# Fitting a nanobody to the charged and greasy face of an IclR-type domain

An arginine-rich protein surface poses an awkward chemical problem. Each arginine ends in a charge that needs water or a polar partner, yet its stem is greasy. Mix in exposed leucine and aromatic side chains, and a binder must cover hydrocarbon without stranding polar groups. This was the situation on an HTH IclR-type domain-containing protein from Psychrobacter, approached here with a 125-residue nanobody. All structures and binding effects below came from computation, with nothing measured.

Target sequence: MMNGPIEKIFRIMRLINSSNQPLNPREIADKTDMNIRTVQRLALHLTEEGLIDFGNRSNGYEFMKKGLKV

Starting nanobody: QVQLQESGGGLVQAGGSLRLSCAASGRTFVIMITGWFRQAPGKEREFVAAIIWSSGSTKYVDSVKGRFTISRDNSKNTVYLEMNSLKPEDTAVYYCGAILYDSDLLGGEEEYAYWGQGTQVTVSS

The predicted pose of the binder on its target:
């Protein structure tokens, strides 16, 4: 069983893509049991690659599946 | 990603002043909080000051209150730490860090996603 960087990316993507709401880094870290620093860095990377969306900056750094209307 | 670079460190006599800069580049619009930390040889990194980008609200460690001021230029991606009345115990490498969400743990170093490489401040007697 792999617990490396690729597996962490998939855990974040599965969570984000299964959610009908934007999630902030603390919520992602709690739901994935991942380090908050790692969540922030990986989620931003996924956003830069166009694999998830970033939105609602007034509430801080929130992540959502592509095309989610909030 | 986000990159941070500190500058403005140096050697100063006790009672003197320095202004540190933390310049951000990359996707800087994602930064919500910038904090300053310092680490003296043989000691743990300790919190100094932080600023929330949206509100301008600040937090300081007690030992620097009244002497240090953290500020942000709204037109620039730069946060400043103005250090006045410097003491030998302020000698340390100063690091800036960034949090990408609205954390209420401004002094928790584990909250910070990105860090600069540090700038040395030396205060002589």
């Amino acid at each position: 069983m792999m617990n490396g960087p690729i597996e962490k990316i998939f855990r974040i993507m599965r969570l984000i893509n299964s959610s009908n709401q934007p999630l902030n880094p603390r919520e992602i870290a709690d739901k994935t049991d991942m380090n908050i620093r790692t969540v922030q860095r990986l989620a931003l990377h996924l956003t830069e690659e166009g694999l998830i969306d970033f939105g609602n900056r007034s509430n801080g750094y929130e992540f959502m599946k592509k095309g989610l209307k909030v | 990603q986000v990159q941070l670079q500190e500058s403005g460190g140096g050697l100063v006599q006790a009672g003197g002043s320095l202004r540190l800069s933390c310049a951000a580049s990359g996707r800087t619009f994602v930064i919500m909080i910038t904090g300053w930390f310092r680490q003296a040889p043989g000691k743990e990194r300790e919190f100094v000051a932080a600023i929330i980008w949206s509100s301008g609200s600040t937090k300081y460690v007690d030992s620097v209150k009244g002497r240090f001021t953290i500020s942000r230029d709204n037109s620039k991606n730069t946060v400043y730490l103005e250090m006045n009345s410097l003491k030998p115990e302020d000698t340390a490498v100063y690091y800036c860090g960034a949090i990408l969400y609205d954390s209420d743990l401004l002094g928790g170093e584990e909250e910070y996603a990105y860090w600069g490489q540090g700038t040395q401040v030396t205060v002589s007697s």

Numbering runs sequentially along each chain and follows no antibody scheme. The target offered a helical face, including Arg26, Arg37, Gln40, Arg41 and Leu44, beside strand residues Phe54 and Tyr61 and a loop carrying Asn56 and Arg57. The nanobody's CDR3 loop lay mainly on the helices, while CDR1 reached the strands. Every substitution was made in the nanobody, and each round was compared with the parent sequence, meaning the best design up to that point.

## CDR1 on the strands, CDR3 on the helices

Model output for round 1, p.Val30Met + p.Asp102Tyr + p.Glu111Asp, showed severely impaired binding. In the parent, Val30 nestled against the target's Leu44, Phe54 and Tyr61, and Asp102 grazed its Gly60. Glu111 formed a salt bridge with target Arg26 and a backbone hydrogen bond to Gln40. The variant had no reliable docked structure, and the three changes could not be separated.

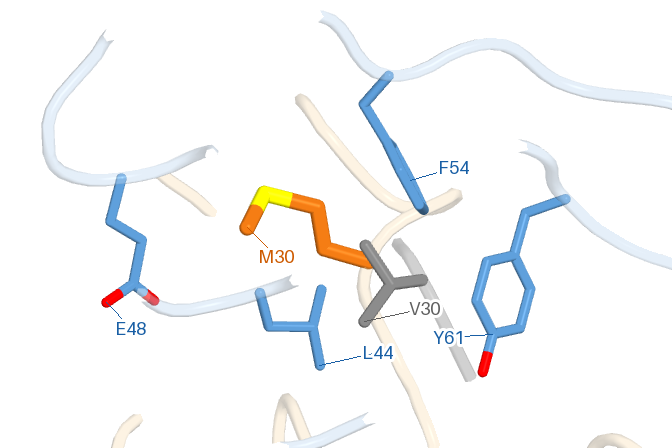
The p.Val30Met site with target Leu44, Glu48, Phe54 and Tyr61; close-ups show old side chains in gray, new ones in orange and target residues in blue. These views use one predicted model apiece and draw its polar contacts as dashes; some don't hold up in repeat predictions, and the text doesn't count them.

In round 2, p.Phe29Ser + p.Tyr112Thr + p.Tyr114Asn had far lower predicted affinity than the parent sequence. Three rings gave way to small polar groups: Phe29 had rested on the target's Phe54, Tyr114 on its Arg41 and Leu44, and Tyr112 had brushed its Arg37. Losing so much packing surface may explain why no convincing complex emerged. The starting design stayed.

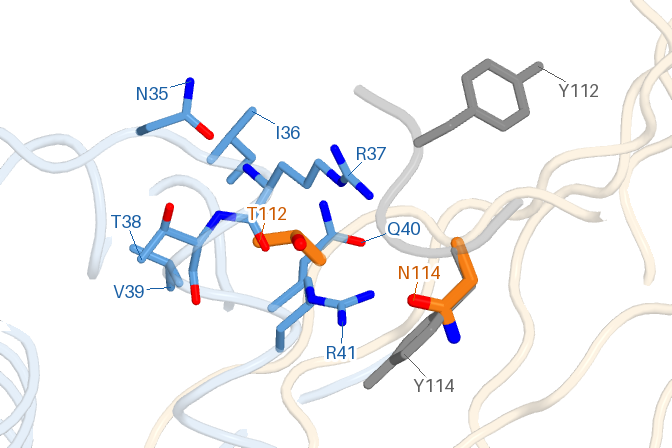
The p.Tyr112Thr and p.Tyr114Asn sites, overlaid on the parent's pose, near target Arg37, Gln40 and Arg41.

Carrying p.Phe29Asp + p.Val30Ala + p.Gly107Ser, the round 3 nanobody was predicted to be a stronger binder, and it became the parent. Asp29 traded the ring's contact with target Phe54 for a backbone hydrogen bond to Tyr61. Ala30 still touched the target's Leu44 and Phe54 but no longer Tyr61, while position 107 made no lasting contact in either form. Nanobody Arg27 gained packing on Leu44, and Gln1 lost its packing on target Glu48. A slimmer CDR1 may have settled more comfortably, though no single change could claim the credit.

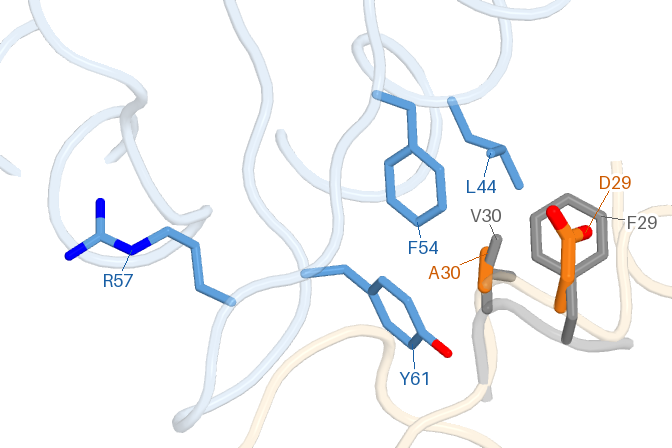
The p.Val30Ala and p.Phe29Asp sites with target Leu44, Phe54, Arg57 and Tyr61.

Our calculations indicated that p.Tyr101Phe, in round 4, was roughly neutral toward complex formation. This CDR3 ring kept its contacts with the target's Pro25, Ile36 and Gln40 but lost Arg26. Elsewhere, nanobody Gln1 regained packing on target Glu48, and Met32 lost it on Gly60. The hydroxyl seemed dispensable, suggesting that the ring did most of the work. The parent kept its tyrosine.

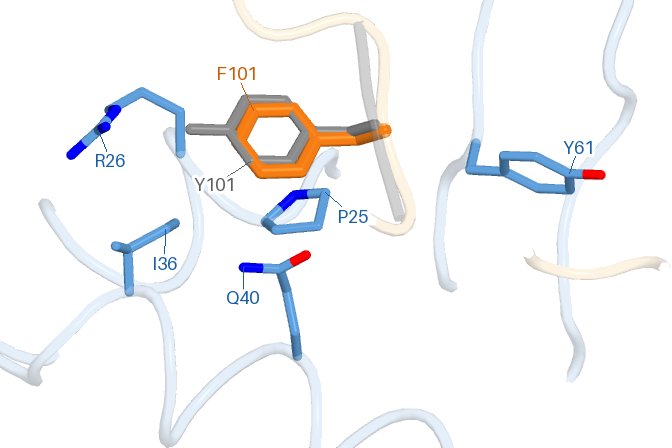
The p.Tyr101Phe site among target Pro25, Arg26, Ile36, Gln40 and Tyr61.

## Side chains facing Tyr61, Arg26 and Gln40

For round 5, p.Ala30Met + p.Glu111Asp, the model reported greatly impaired binding. A long side chain replaced the methyl group facing target Leu44 and Phe54, and the acid paired with target Arg26 was shortened. As in round 1, which shared both new residues, the complex could not be placed with confidence.

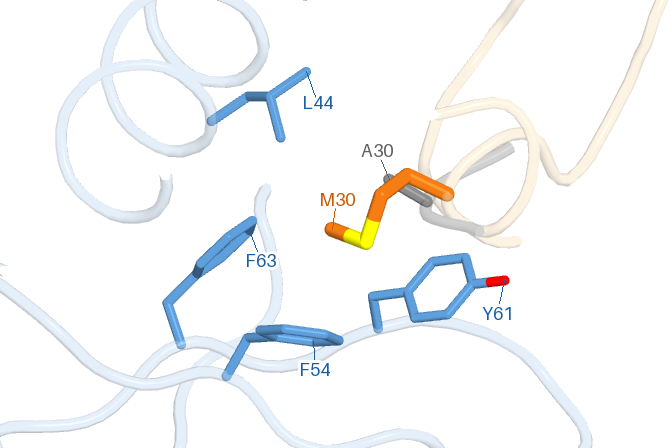
The p.Ala30Met site with target Leu44, Phe54, Tyr61 and Phe63.

The round 6 variant, p.Met32Leu + p.Ala113Gln, fell far below the parent in computed affinity. Met32 had lain against the target's Gly60 and Tyr61, while Ala113 packed on its Gln40 and made a backbone hydrogen bond to Arg41. Either branching at the first site or bulk at the second might have cost the variant a dependable pose.

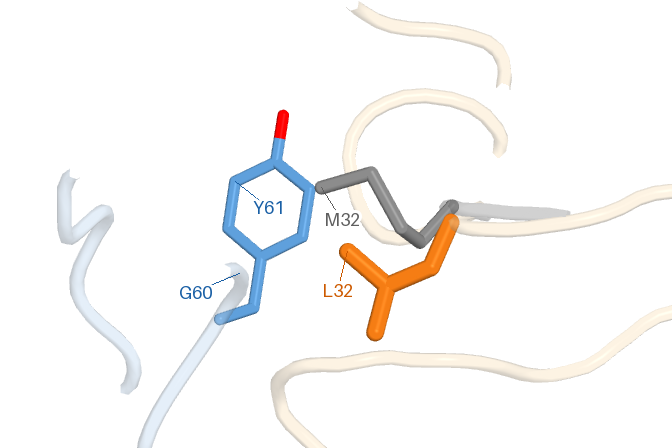
The p.Met32Leu site, overlaid on the parent's pose, beside target Gly60 and Tyr61.

With p.Glu111Asp alone, in round 7, the nanobody was expected to be a much weaker binder. Aspartate retained the charge that had paired with target Arg26, yet no credible complex formed in the model. Holding a carboxylate one carbon closer to the main chain may have disturbed CDR3 and its backbone hydrogen bond to target Gln40. This substitution could by itself account for rounds 1 and 5, leaving Met30 unjudged.

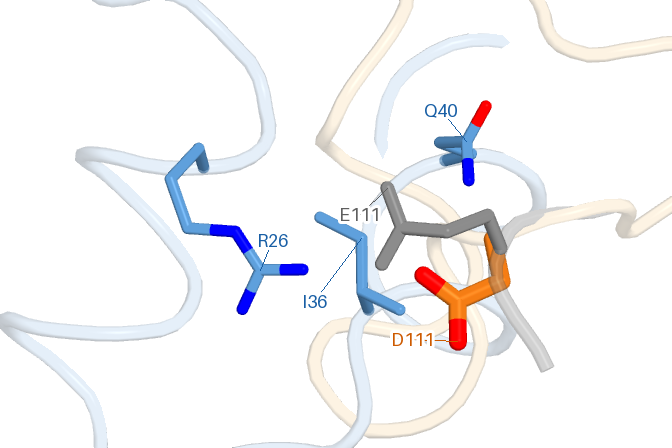
The p.Glu111Asp site, overlaid on the parent's pose, with target Arg26, Ile36 and Gln40.

In round 8, calculations indicated that p.Ala113Gln strongly disfavored complex formation. No trustworthy pose remained. Alanine had sat close against the target's helix at Gln40 and Arg41, where glutamine probably lacked room. That was enough to explain round 6 without blaming Leu32.

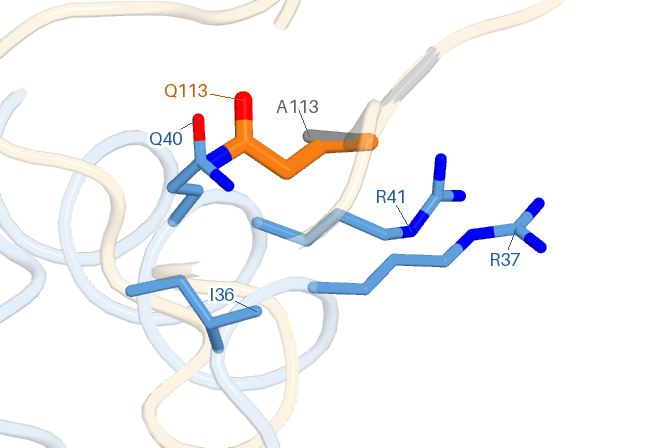
The p.Ala113Gln site, overlaid on the parent's pose, with target Ile36, Arg37, Gln40 and Arg41.

Round 9 brought p.Met32Asp, and modelled binding was badly impaired. Methionine had offered a nonpolar surface to the target's Gly60 and Tyr61. A carboxylate there would probably have to shed water with no positive partner in return, which may be why docking became uncertain. The round 3 design remained the parent.

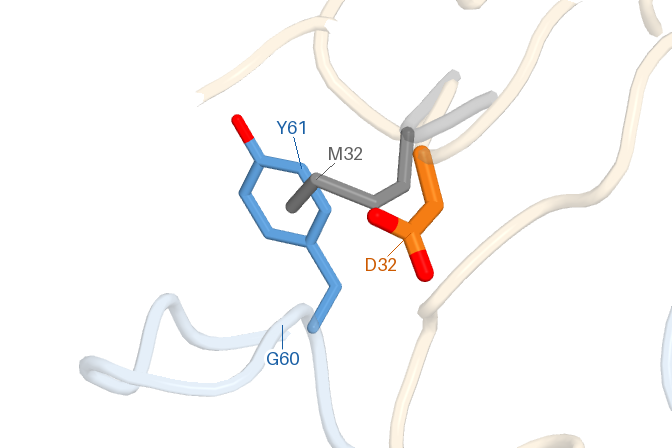
The p.Met32Asp site, overlaid on the parent's pose, beside target Gly60 and Tyr61.

## The CDR3 rim and the edge of the target's strands

For p.Gly108Asn, in round 10, predicted affinity was higher than the parent's, and the substitution was carried forward. Neither residue made steady contact with the target, and the only new contact was nanobody Gln1 packing on target Glu48. Replacing glycine can restrain a loop, but the contacts themselves did not explain the gain.

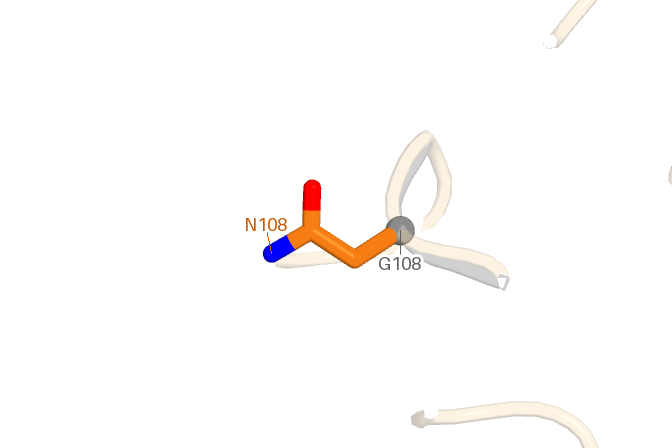
The p.Gly108Asn site, with no target residue near enough to be drawn.

Bearing p.Met32Ala + p.Leu105Glu, the round 11 design was predicted to bind more strongly still, and it took over as parent. Ala32 kept contact with target Tyr61 and gave up Gly60, while Glu105 lost leucine's faint touch on target Arg26. CDR1 also changed partners: Thr28 gained a backbone hydrogen bond to target Arg57, and Asp29 exchanged its bond to Tyr61 for hydrogen bonding and packing with target Asn56. The smaller residue at 32 may have allowed this rearrangement, although neither substitution was tested alone.

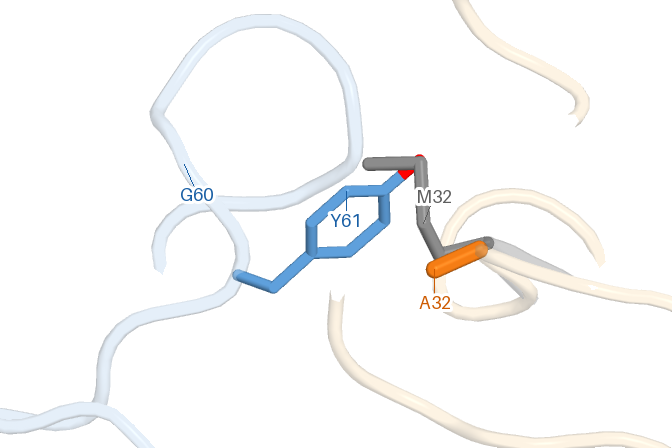
The p.Met32Ala site beside target Gly60 and Tyr61.

According to the round 12 calculations, p.Tyr112Phe heavily disfavored the complex. Tyr112 had only skimmed the target's Arg37, so its contacts did not explain why removing one hydroxyl left no reliable pose. The group may have supported the nanobody's own loop structure.

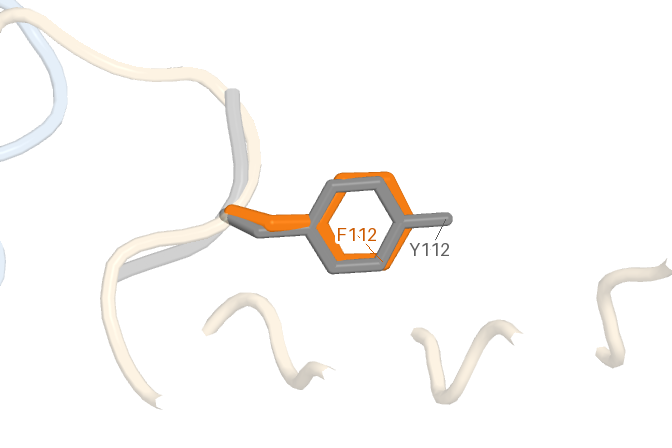
The p.Tyr112Phe site, overlaid on the parent's pose, with no target residue near enough to be drawn.

## Around Pro25 and the Asn56 loop

The model returned sharply impaired binding for round 13, p.Tyr101Gln + p.Asp102Tyr. Gln101 touched only the target's Pro25, abandoning Arg26, Ile36 and Gln40. Asp102 had packed on target Tyr61, whereas Tyr102 lay against target Asn59 and formed a hydrogen bond between their backbones. CDR1 regained the Asp29 bond to Tyr61 but lost the Thr28 bond to Arg57 and the Asp29 contacts with Asn56. The new interactions apparently could not repay these losses.

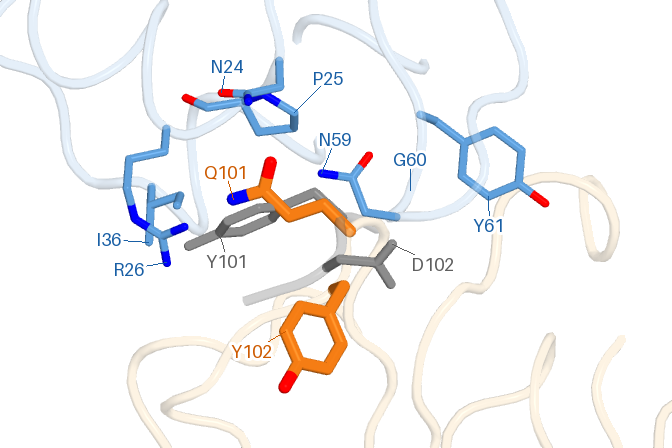
The p.Tyr101Gln and p.Asp102Tyr sites near target Pro25, Arg26, Ile36, Asn59 and Tyr61.

In round 14, p.Asp29Gly + p.Ala30Ile + p.Asp102Trp gave much lower computed affinity than the parent. Asp29 had engaged the target's Asn56 and the backbone of its Arg57, and glycine would leave that stretch floppier. The other two changes added bulk against target Phe54 and Tyr61. Any of them could have prevented a well-defined complex.

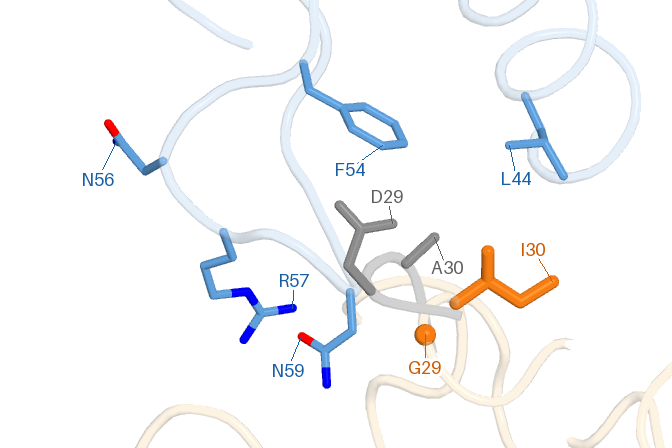
The p.Asp29Gly and p.Ala30Ile sites with target Leu44, Phe54, Asn56, Arg57 and Asn59.

With p.Ile99Asp + p.Tyr112Trp, the round 15 nanobody was predicted to be a far weaker binder, with no secure pose. Ile99 had made only glancing contact with target Gln40, as had Tyr112 with Arg37. Such light contacts explained little, though this was another poor result for a variant lacking Tyr112.

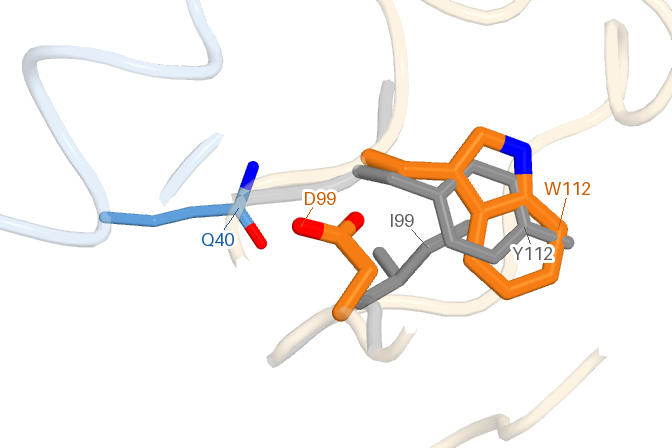
The p.Ile99Asp and p.Tyr112Trp sites, overlaid on the parent's pose, with target Gln40.

Calculations for round 16 indicated that p.Thr28Asp + p.Tyr101Ile + p.Asp102Met strongly disfavored binding, and the docking was unreliable. The substitutions altered the residue hydrogen-bonded to target Arg57, the ring spanning target Pro25 and Ile36, and the acid beside target Tyr61. Isoleucine is greasy but may be a poor stand-in for a flat ring, although its effect was not isolated. The round 11 design stayed in place.

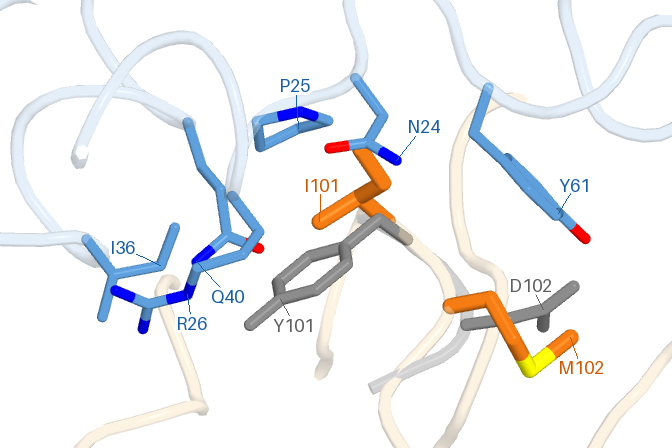
The p.Tyr101Ile and p.Asp102Met sites, overlaid on the parent's pose, near target Pro25, Arg26, Ile36, Gln40 and Tyr61.

## CDR3 opposite Arg26

Modelled binding for p.Glu111Leu, in round 17, was essentially unaltered, and the parent was kept. Leucine lost the salt bridge with target Arg26 but preserved the backbone hydrogen bond to Gln40. Nanobody Glu110 gained a backbone hydrogen bond to target Arg37 and Ala113 packed on that arginine, while Tyr114 lost contact with target Leu44. The salt bridge therefore looked replaceable. Aspartate's trouble in round 7 probably came from its short, charged side chain rather than simply from a broken ion pair.

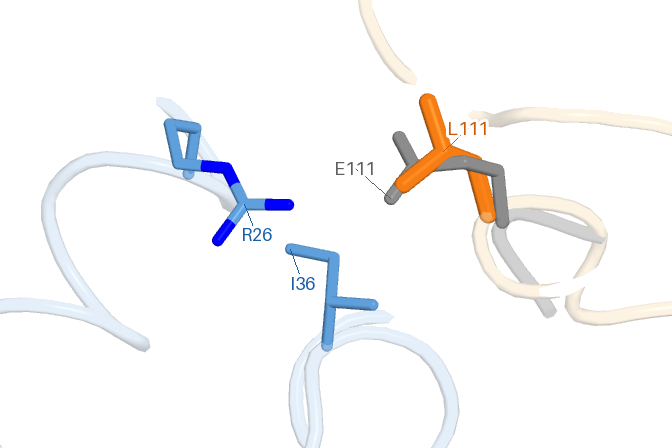
The p.Glu111Leu site with target Arg26 and Ile36.

Round 18 combined p.Trp53Asn + p.Tyr101Asn + p.Glu111Asp, and predicted affinity dropped far below the parent's. It removed the CDR2 indole resting on target Arg57 and the ring covering target Pro25 and Ile36. Since Asp111 was also present, the absence of a convincing pose said little about either ring.

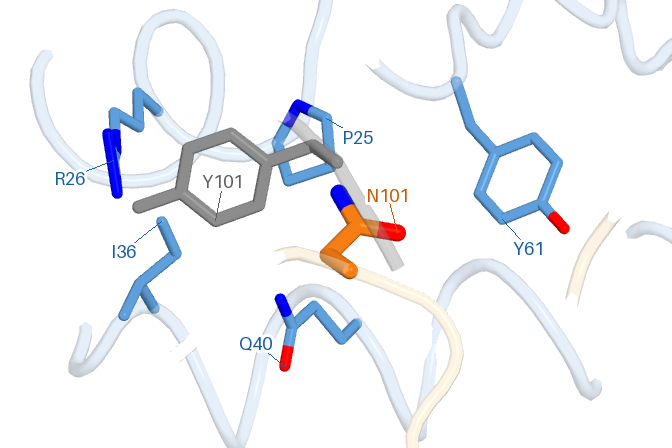
The p.Tyr101Asn site among target Pro25, Arg26, Ile36, Gln40 and Tyr61.

Carrying p.Ala32Ile + p.Glu111Phe + p.Tyr114Asp, the round 19 design was expected to bind much more weakly and could not be docked dependably. It added bulk beside target Tyr61, put a ring in place of the acid facing Arg26, and swapped the ring on target Arg41 and Leu44 for a charge. Lost cover over Leu44 was one plausible cause among several.

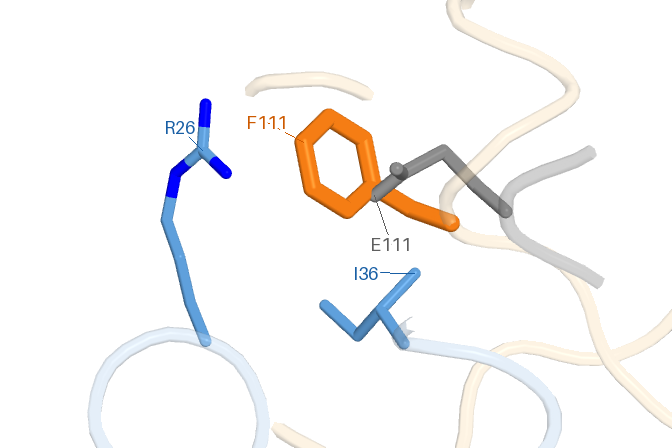
The p.Glu111Phe site with target Arg26 and Ile36.

## What this surface asks of a binder

The best design overall came from round 11 and carried p.Phe29Asp + p.Val30Ala + p.Met32Ala + p.Leu105Glu + p.Gly107Ser + p.Gly108Asn. Its predicted binding was far better than the starting nanobody's, with a confidently modelled interface.

Final nanobody: QVQLQESGGGLVQAGGSLRLSCAASGRTDAIAITGWFRQAPGKEREFVAAIIWSSGSTKYVDSVKGRFTISRDNSKNTVYLEMNSLKPEDTAVYYCGAILYDSDELSNEEEYAYWGQGTQVTVSS

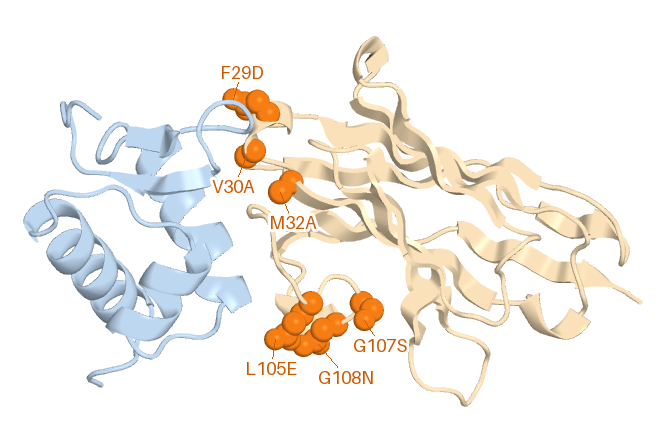
The whole final complex, with the target in pale blue, the nanobody in pale orange and side chains that differ from the start as orange spheres.

On the target's helices, the predictions favored a CDR3 that combined packing with backbone hydrogen bonds. That meant an aromatic ring at 101 over target Pro25 and Ile36, and a small Ala113 against Gln40 and Arg41. Leu100, never varied, and Tyr114, never varied alone, covered target Leu44. Position 111 accepted glutamate or leucine, both keeping the backbone bond to target Gln40.

Along the strands and their loop, the predictions favored a compact CDR1, although those substitutions arrived in combinations. Alanines at 30 and 32 met target Phe54 and Tyr61, and Asp29 hydrogen-bonded to Asn56. Nanobody residues 28, 29 and 31 made backbone bonds to target Arg57, with Trp53 packed alongside.

The clearest things to avoid in these predictions were aspartate at nanobody positions 32 or 111, glutamine at 113, and removal of the Tyr112 hydroxyl. Despite all the target's arginines, the models favored close fit and backbone hydrogen bonding more consistently than charge pairing.